Residue replacements in a minibinder against Homer protein homolog 1

The target is Homer protein homolog 1, from Protostomia.

Target sequence: MTKDCAKMGEQPIFTTKAHVFHIDPKTKRSWVPASSQAVNVSFFFDSTRNLYRIISVEGSKAVINSTITPNMTFTKTSQKFGQWSDIRANTVYGLGFASEPELNKLFDLSFKRDFKQK

Starting binder: PPPIEMSIEVLERFEELAEAIVNGEATEEQIEELRRLIRRMSKLFRIFIAFMLSDIIEEYRRRQ

Backbone model:
């Protein structure tokens, strides 16, 4: 019953599975695992605030809570790994996918989304 | 001994060594250096490497 953002009246546009990593905000020179395994990573539109978010939870801990803005860029570092900078979180998030199509789906539906045409 | 940190410098060195092996240009010293790096990696770092360098790994398998 006690579900995180999925129960707040927002419905995810889609959900995928990925391992989550981020750059250590103190040093900016090392990757740190944010999740211990592949976890659900969900893309949301918050119609109340007119903003998109990527949210991921492992257990009771938010491993990603990133507001996605039109000036952000998803960089595909490899076929199975992609990353984006989040200034508000003071880090770079990285996602490792089991397959290239899963990575491309996240990119196509979240970062290539039509909000650029506004 | 504690696992090696997932620093950008270590990733760059790993990539250099992996490319030398794929190209058939690695010396015995370079191969041993790569083995030492792998032994120092945590499980999560090995998983991270598999994602980050998947293109190099796929190319190596194609050349076998």
């Amino acid at each position: 019953m006690t579900k995180d953002c999925a129960k707040m009246g927002e419905q995810p546009i889609f959900t995928t599975k990925a391992h989550v990593f981020h750059i250590d905000p103190k040093t900016k020179r090392s990757w740190v695992p944010a999740s211990s395994q592949a976890v659900n990573v969900s893309f949301f539109f918050d119609s109340t605030r007119n903003l998109y978010r990527i949210i991921s939870v492992e257990g009771s801990k938010a491993v990603i809570n990133s507001t996605i803005t039109p000036n952000m860029t998803f960089t595909k570092t490899s076929q199975k790994f992609g990353q984006w900078s989040d200034i508000r979180a003071n880090t770079v998030y990285g996602l490792g996918f089991a397959s290239e199509p899963e990575l491309n789906k996240l990119f196509d539906l979240s970062f290539k989304r039509d909000f650029k045409q506004k | 001994p504690p696992p090696i940190e997932m620093s950008i410098e270590v990733l760059e060195r790993f990539e250099e060594l992996a490319e030398a092996i794929v190209n058939g240009e690695a010396t015995e010293e370079q191969i041993e250096e790569l083995r030492r790096l792998i032994r120092r990696m945590s499980k999560l770092f090995r998983i991270f490497i598999a994602f980050m360098l998947s293109d190099i790994i796929e190319e190596y398998r194609r050349r076998q």

All structures and binding changes described here are computed predictions, not measurements.

1. The starting binder is our first baseline, and the replacements are Phe51→Asn and Met52→Asn, in helix 3. Phe51 sits against the target's His19, Phe21, Phe81, Gly96 and Phe97, and Met52 against its Trp31, Thr77 and Phe81. Probably, the pair leaves the binder holding the target far less tightly. No reliable bound structure emerges, perhaps because two small polar side chains cannot cover this largely aromatic surface.

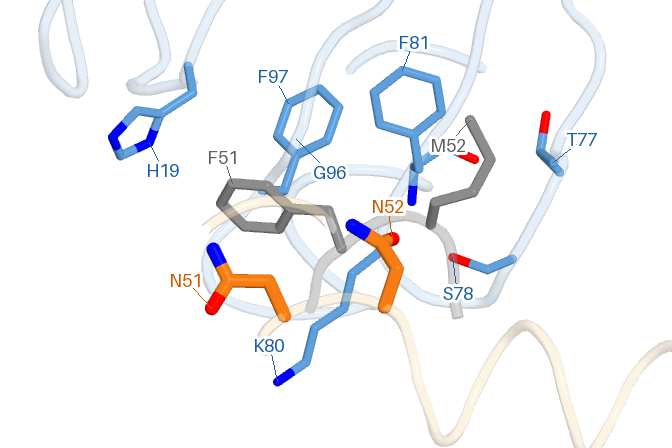
Phe51→Asn and Met52→Asn on the baseline's pose, with old side chains gray, new ones orange, and target residues, including His19, Thr77 and Phe81, blue. Each close-up shows one of several predicted models, with close polar atoms joined by dashes; the description keeps to bonds found in a majority of the models.

2. This variant combines Met6→Asp, Ile8→Asp and Phe51→Val. Met6, in the opening loop, touches target Phe21, Trp31, Val32 and Pro33, while Ile8, in helix 1, lies against target Arg29. The change seems to hurt predicted binding badly. The binder's placement becomes uncertain, and either the added charges or the missing ring could be responsible.

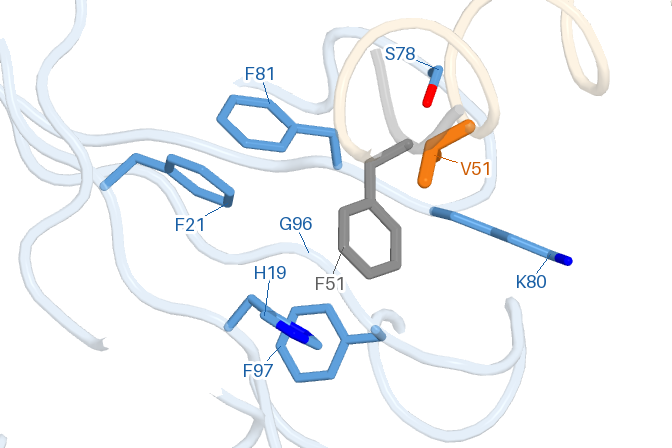
Phe51→Val on the baseline's pose, near target His19, Phe21 and Phe81.

3. Next come Ile4→Asn and Met52→Gln. Ile4, in the loop, has no lasting contact, whereas Met52 meets target Trp31, Thr77 and Phe81. Seemingly, this variant's predicted affinity is higher, and it becomes the baseline. Gln52 hydrogen-bonds to target Thr77 while still resting on Phe81, and Asn4 grazes target Val32 and Pro33. The binder's Phe45 gains contact with target Trp31 and Pro33 as Met6 stops packing there. Glutamine may suit this spot by offering both reach and a polar tip, though either replacement could supply the gain.

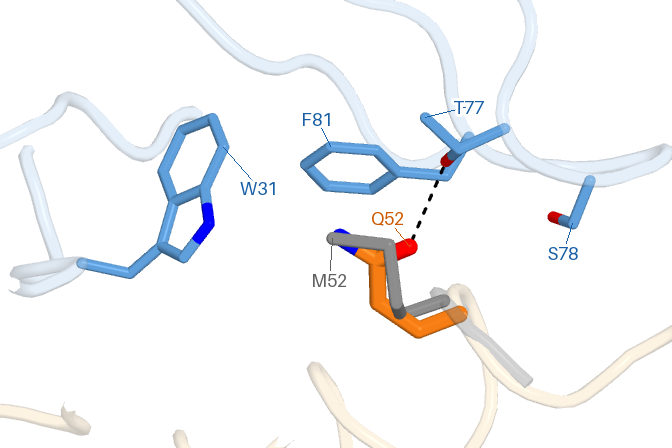
Met52→Gln beside target Trp31, Thr77, Ser78 and Phe81.

4. Asn4→His alters the light touch on target Val32 and Pro33, and Leu44→Asp alters a helix 3 residue lying against target Pro33 and Ser36. These replacements probably loosen the modelled binding. Asp44 keeps only Pro33, His4 finds no steady partner, and Phe45 leaves target Trp31. A carboxylate may be costly beside proline's nonpolar ring, which cannot replace the water it displaces.

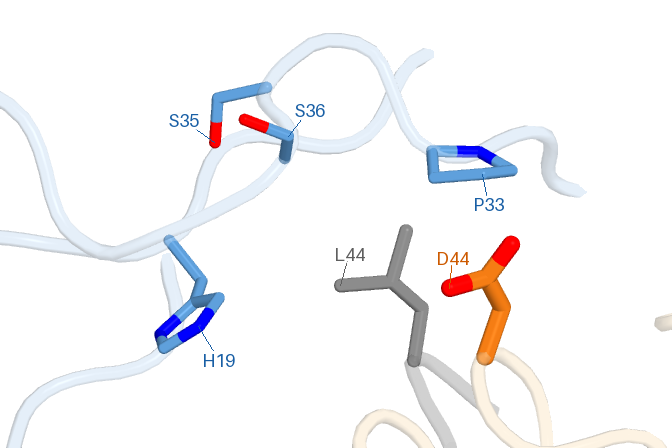
Leu44→Asp near target Pro33, Ser35 and Ser36.

5. Here Asn4→His accompanies Leu11→Pro and Ile47→Val. Leu11, in helix 1, brushes target Trp31, and Ile47, in helix 3, leans on target His19. The combination seems to do great harm to predicted binding. There is no dependable complex to inspect, but proline lacks a backbone amide hydrogen and may disrupt the helix.

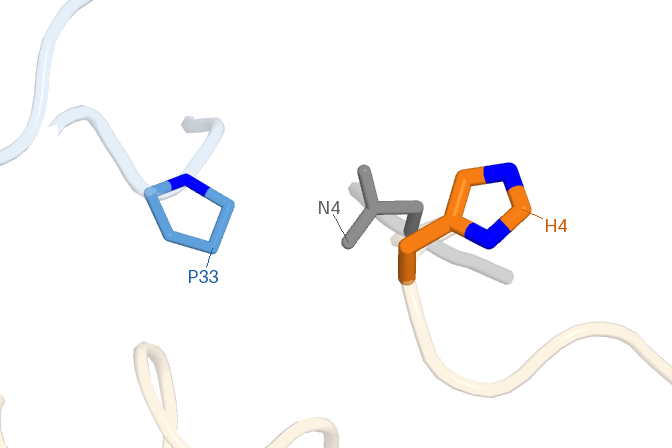
Asn4→His on the baseline's pose, beside target Pro33.

6. Phe48→Leu and Phe51→Tyr change two rings on helix 3. Phe48 contacts target Phe21, Trp31 and Phe81, and Phe51 contacts target His19, Phe81, Gly96 and Phe97. Computed affinity appears far lower than the baseline's. Yet both positions keep those partners, and Tyr51 adds a hydrogen bond to His19, although Phe45 loses target Trp31. The contacts alone do not explain so large a drop.

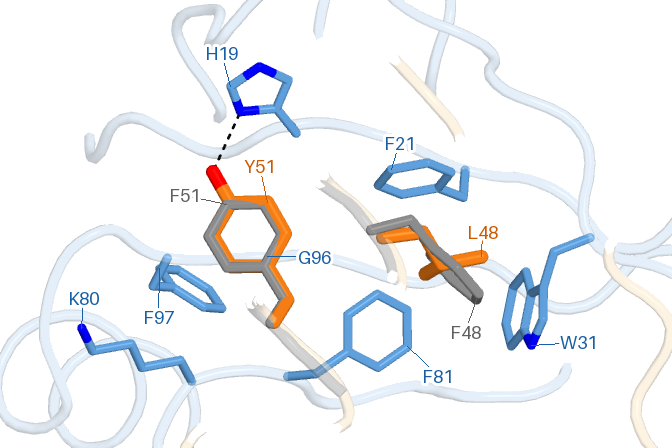
Phe48→Leu and Phe51→Tyr among target His19, Phe21, Trp31 and Phe81.

7. This variant carries Ile47→Ala, Phe48→Leu and Ser54→Lys. Ile47 and Phe48 cover target aromatic rings, while Ser54, further along helix 3, hydrogen-bonds to target Ser78 and the backbone of Lys80. Probably, the three leave the binder much more weakly attached. It has no convincing position, perhaps because two nonpolar side chains shrink while a positive charge arrives near the target's lysine.

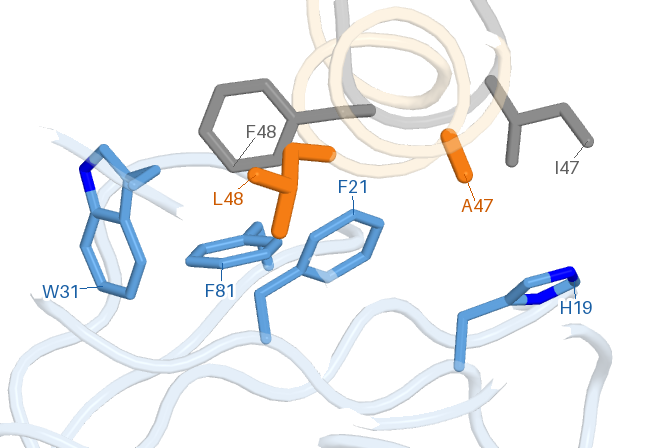
Ile47→Ala and Phe48→Leu on the baseline's pose, with target His19, Phe21, Trp31 and Phe81.

8. Ile47→Phe and Phe51→Tyr enlarge two residues that both touch target His19. The change seems to hurt predicted binding. Phe47 only skims His19, Tyr51 again hydrogen-bonds to it, and Phe45 again loses target Trp31. The added bulk may fit poorly, and an extra hydrogen bond need not mean a better interface.

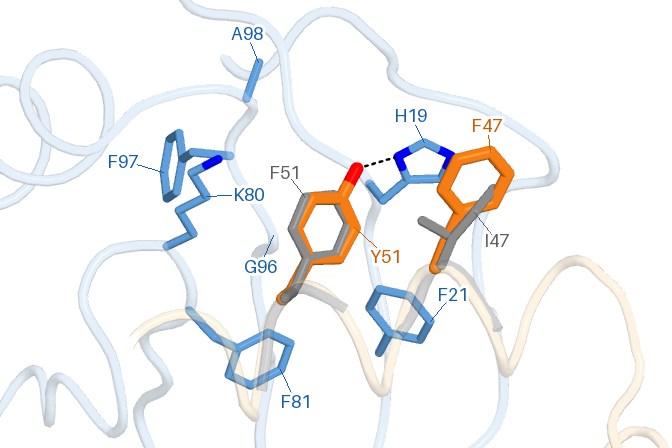
Ile47→Phe and Phe51→Tyr near target His19, Phe21 and Phe81.

9. The replacements are Glu5→Ala and Ile8→Glu. Glu5 rests on target Ser30, near the like-charged Asp24. Ile8 touches target Ile23 and Arg29 and shares a backbone hydrogen bond with the latter. Seemingly, predicted affinity falls far below the baseline's. No trustworthy arrangement results, and the loss of nonpolar packing at position 8 is a plausible cause.

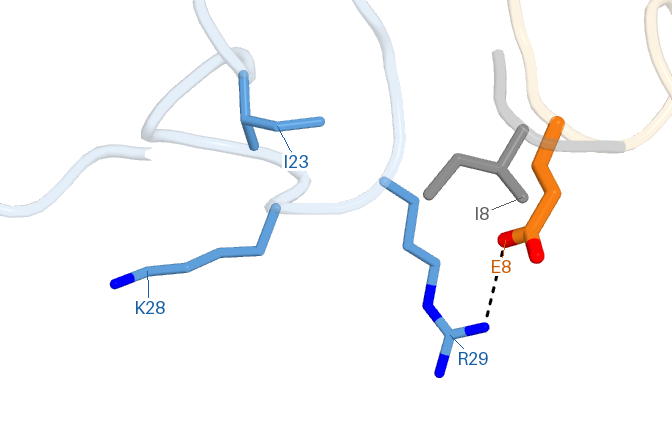
Ile8→Glu beside target Ile23, Lys28 and Arg29.

10. Leu44→His and Phe45→Met alter neighbors in helix 3, the first touching target Pro33 and Ser36, the second target Trp31 and Pro33. The binder probably holds on about as tightly in the prediction, so the baseline stays. His44 keeps Pro33, and Met45 has no stable contact. Met6 now settles against target Phe21, Trp31 and Pro33, which may compensate.

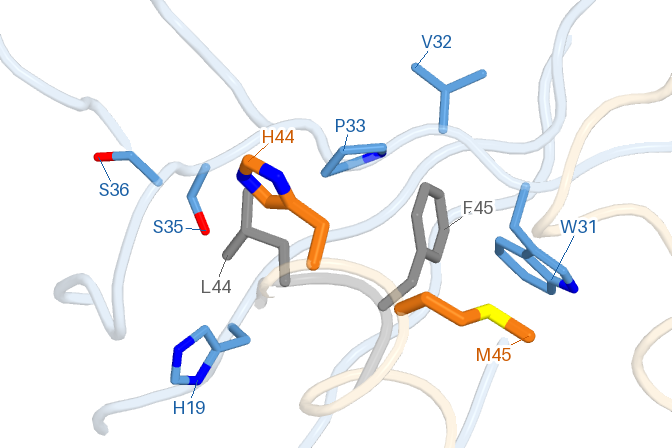
Leu44→His and Phe45→Met near target Trp31, Pro33 and Ser36.

11. This variant brings together Glu5→Tyr, Ile8→Leu and Ser54→Ala. Glu5 sits near target Asp24, Ile8 against target Ile23 and Arg29, and Ser54 hydrogen-bonds to target Ser78 and Lys80. The change seems to help predicted binding, and all three enter the baseline. Tyr5 rests on target Ser30, Leu8 preserves the packing and backbone bond with Arg29, and Ala54 touches target Gln79 and Lys80. Asn4 and Phe45 also gain packing, on target Pro33 and Phe21 respectively. Relief of charge repulsion and alanine's preference for helices may both contribute.

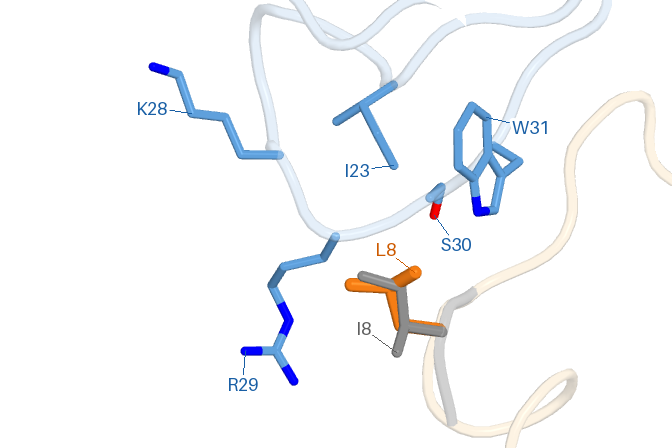
Ile8→Leu near target Ile23, Arg29 and Trp31.

12. Ile47→Glu and Phe51→His replace two nonpolar partners of target His19. Probably, they leave the binder gripping far less tightly than the new baseline. The complex is not predicted with confidence, which suggests that this patch prefers nonpolar cover.

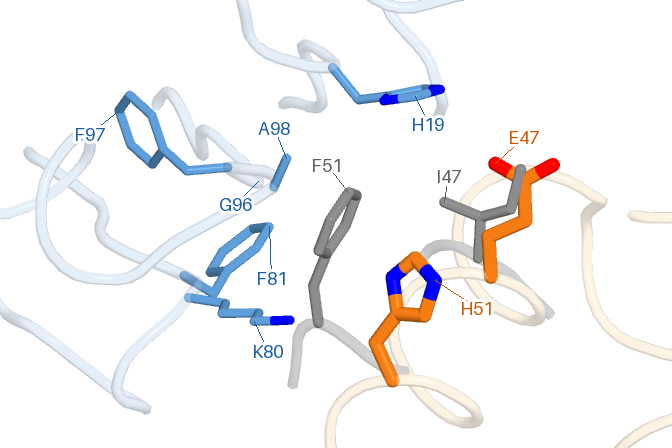
Ile47→Glu and Phe51→His on the baseline's pose, with target His19, Phe81 and Phe97.

13. Leu8→Tyr changes the residue against target Arg29, and Ile47→Ala the one against target His19. The pair seems to damage predicted binding severely. No clear binding geometry remains. Tyrosine may be too bulky, alanine too short, or both.

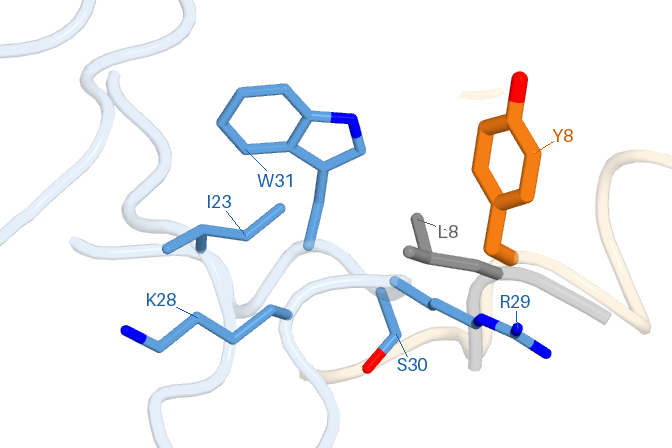
Leu8→Tyr beside target Ile23, Arg29 and Trp31.

14. Now Ser7→Thr joins Phe45→Met and Phe51→His. Ser7, in the loop, lightly touches target Arg29 and Ser30. Phe45 spans target Phe21, Trp31, Val32 and Pro33, and Phe51 occupies the site around target Phe81. Seemingly, the modelled affinity is far lower than the baseline's. The binder cannot be placed reliably, and losing two phenyl rings is a likelier cause than the modest loop change.

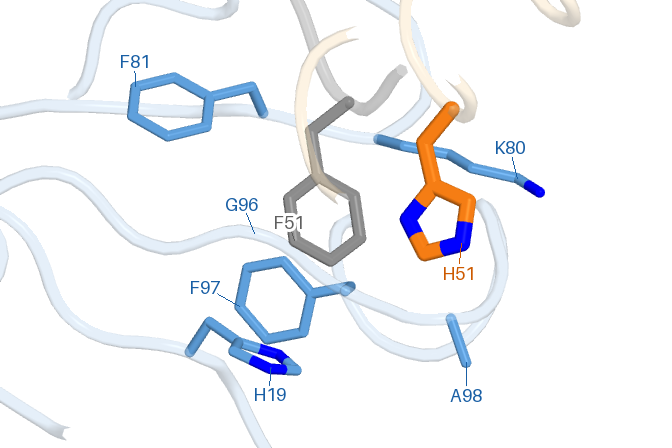
Phe51→His on the baseline's pose, near target His19, Phe81 and Gly96.

15. The replacements are Met6→Val, Leu44→Glu and Phe51→Leu. Met6 pairs its backbone with target Trp31, Leu44 touches target Phe21, Pro33 and Ser36, and Phe51 sits as before. These probably weaken the computed binding greatly. The docking is again uncertain. Leucine may be a poor stand-in for a flat ring, but the acid at 44 and the branched valine at 6 are also suspects.

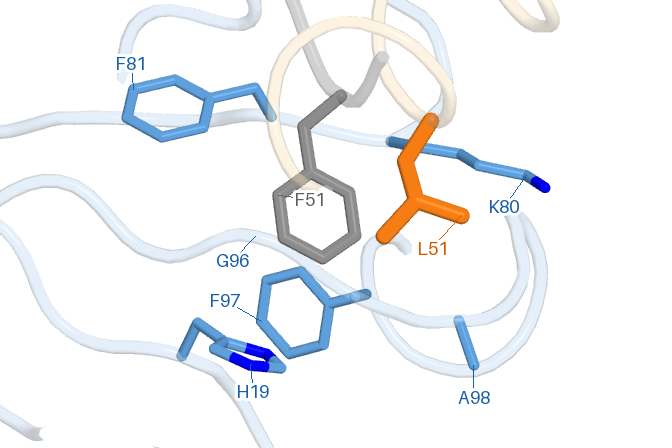
Phe51→Leu on the baseline's pose, near target His19, Phe81 and Phe97.

16. Met41→Leu changes a loop residue with no persistent target contact, and Leu44→Thr the partner of target Phe21, Pro33 and Ser36. The change seems to help predicted binding, and both are carried forward. Leu41 still has no steady partner, Thr44 retains Phe21 and Pro33, and Ala54 loses target Gln79. These contacts do not account for the gain, though they suggest that a small, uncharged side chain suffices at 44.

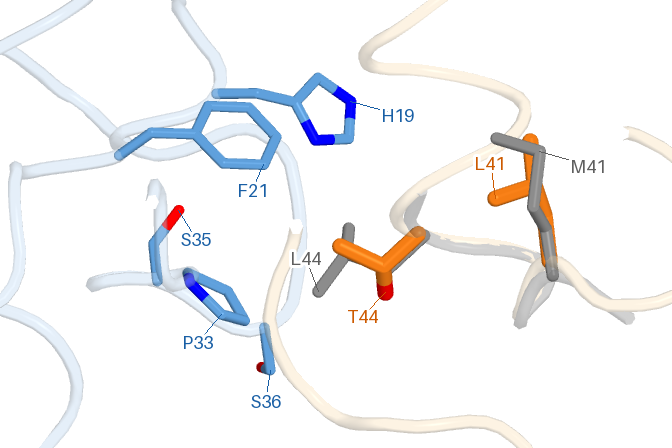
Met41→Leu and Leu44→Thr, with target Phe21, Pro33 and Ser36.

17. Ile38→Val comes with Phe45→Met and Phe51→His. Ile38, in helix 2, makes no regular contact, while the two rings cover the patches around target Trp31 and Phe81. Predicted affinity appears far below that of the updated baseline. No credible complex forms, and the resemblance to variant 14 points toward the two shared replacements.

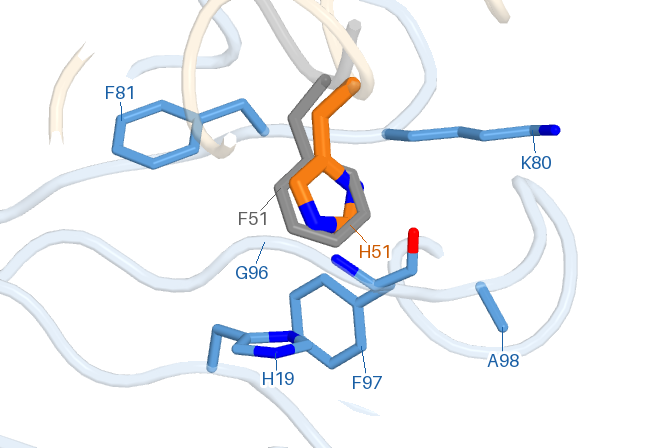
Phe51→His among target His19, Phe81, Gly96 and Phe97.

18. This variant pairs Leu11→Met with Gln52→Glu. Leu11 just reaches target Trp31, and Gln52 hydrogen-bonds to target Thr77 while lying against Phe81. Probably, the pair leaves the binder far more loosely bound. Its position is unresolved. Glutamate has glutamine's shape, but it is charged and its side chain cannot donate a hydrogen bond, which may matter here. An effect of Met11 cannot be excluded.

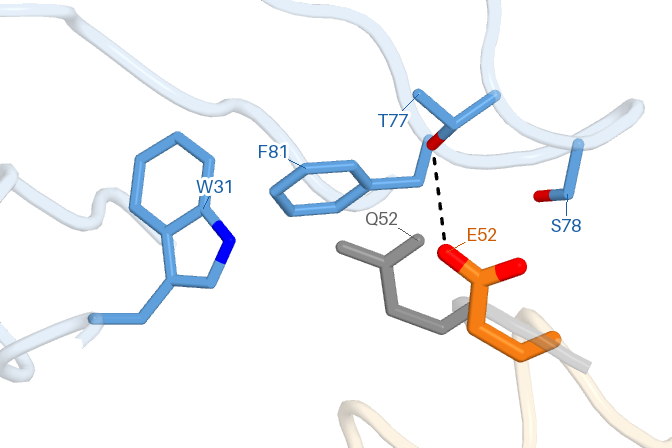
Gln52→Glu beside target Trp31, Thr77, Ser78 and Phe81.

19. Phe45→Met and Phe51→His now appear by themselves, replacing the rings against target Trp31 and Phe81 respectively. The change seems to hurt predicted binding greatly. Again no reliable complex emerges, so this pair could explain variants 14 and 17. Met45 is tolerated in variant 10, making His51 the likelier cause, though that comparison involves a different baseline.

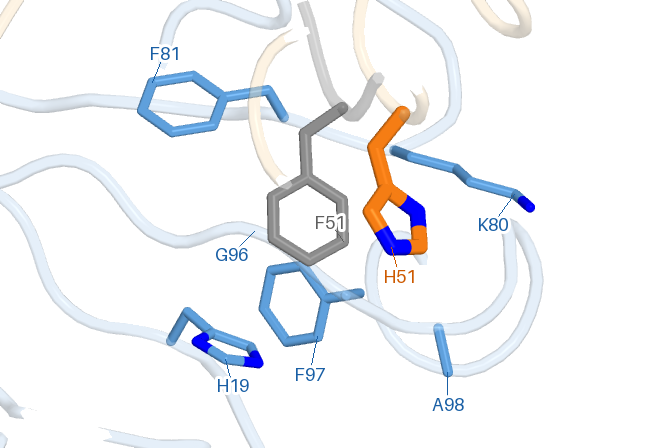
Phe51→His on the baseline's pose, with target His19, Lys80, Phe81 and Phe97.

The best design is variant 16, which carries Ile4→Asn, Glu5→Tyr, Ile8→Leu, Met41→Leu, Leu44→Thr, Met52→Gln and Ser54→Ala. Its interface is modelled with confidence, and it is predicted to bind far better than the starting binder.

Final sequence: PPPNYMSLEVLERFEELAEAIVNGEATEEQIEELRRLIRRLSKTFRIFIAFQLADIIEEYRRRQ

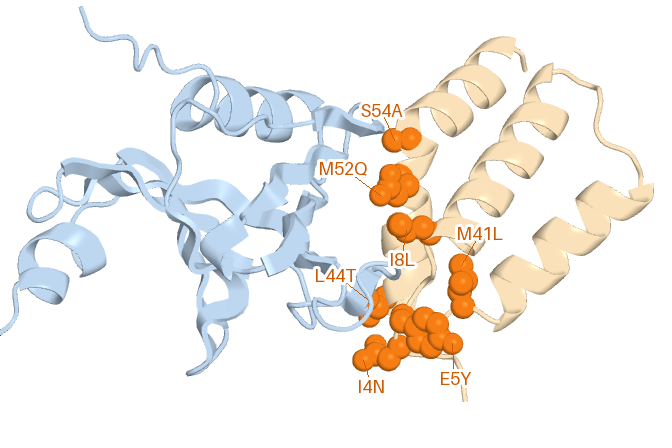
The whole final complex, with the target pale blue, the binder pale orange, and side chains that differ from the start as orange spheres.

The predictions favor a binder whose helix 3 presents an aromatic, nonpolar face. Phe51 lies against target His19, Phe81, Gly96 and Phe97, Phe48 against target Phe21, Trp31 and Phe81, and Ile47 against target His19. Every variant that alters one of these three fares worse, even with tyrosine at 51, although none is changed alone. Phe45 extends this face over target Trp31 and Pro33 and may be more replaceable.

Around that core, the predictions favor uncharged side chains: glutamine at 52 to hydrogen-bond with target Thr77, threonine at 44 and alanine at 54. Near the binder's N-terminus, they favor tyrosine at 5 and leucine or isoleucine at 8, with backbone hydrogen bonds from positions 6 and 8 to target Trp31 and Arg29.

The predictions argue against proline within helix 1 and against acids at 6, 8, 44, 47 and 52, although each appears only alongside other replacements. Acids seem better placed where they have polar partners, as in the final design, where Glu9 forms a salt bridge with target Arg29, and Asp55 and Glu58 hydrogen-bond to target Gln79.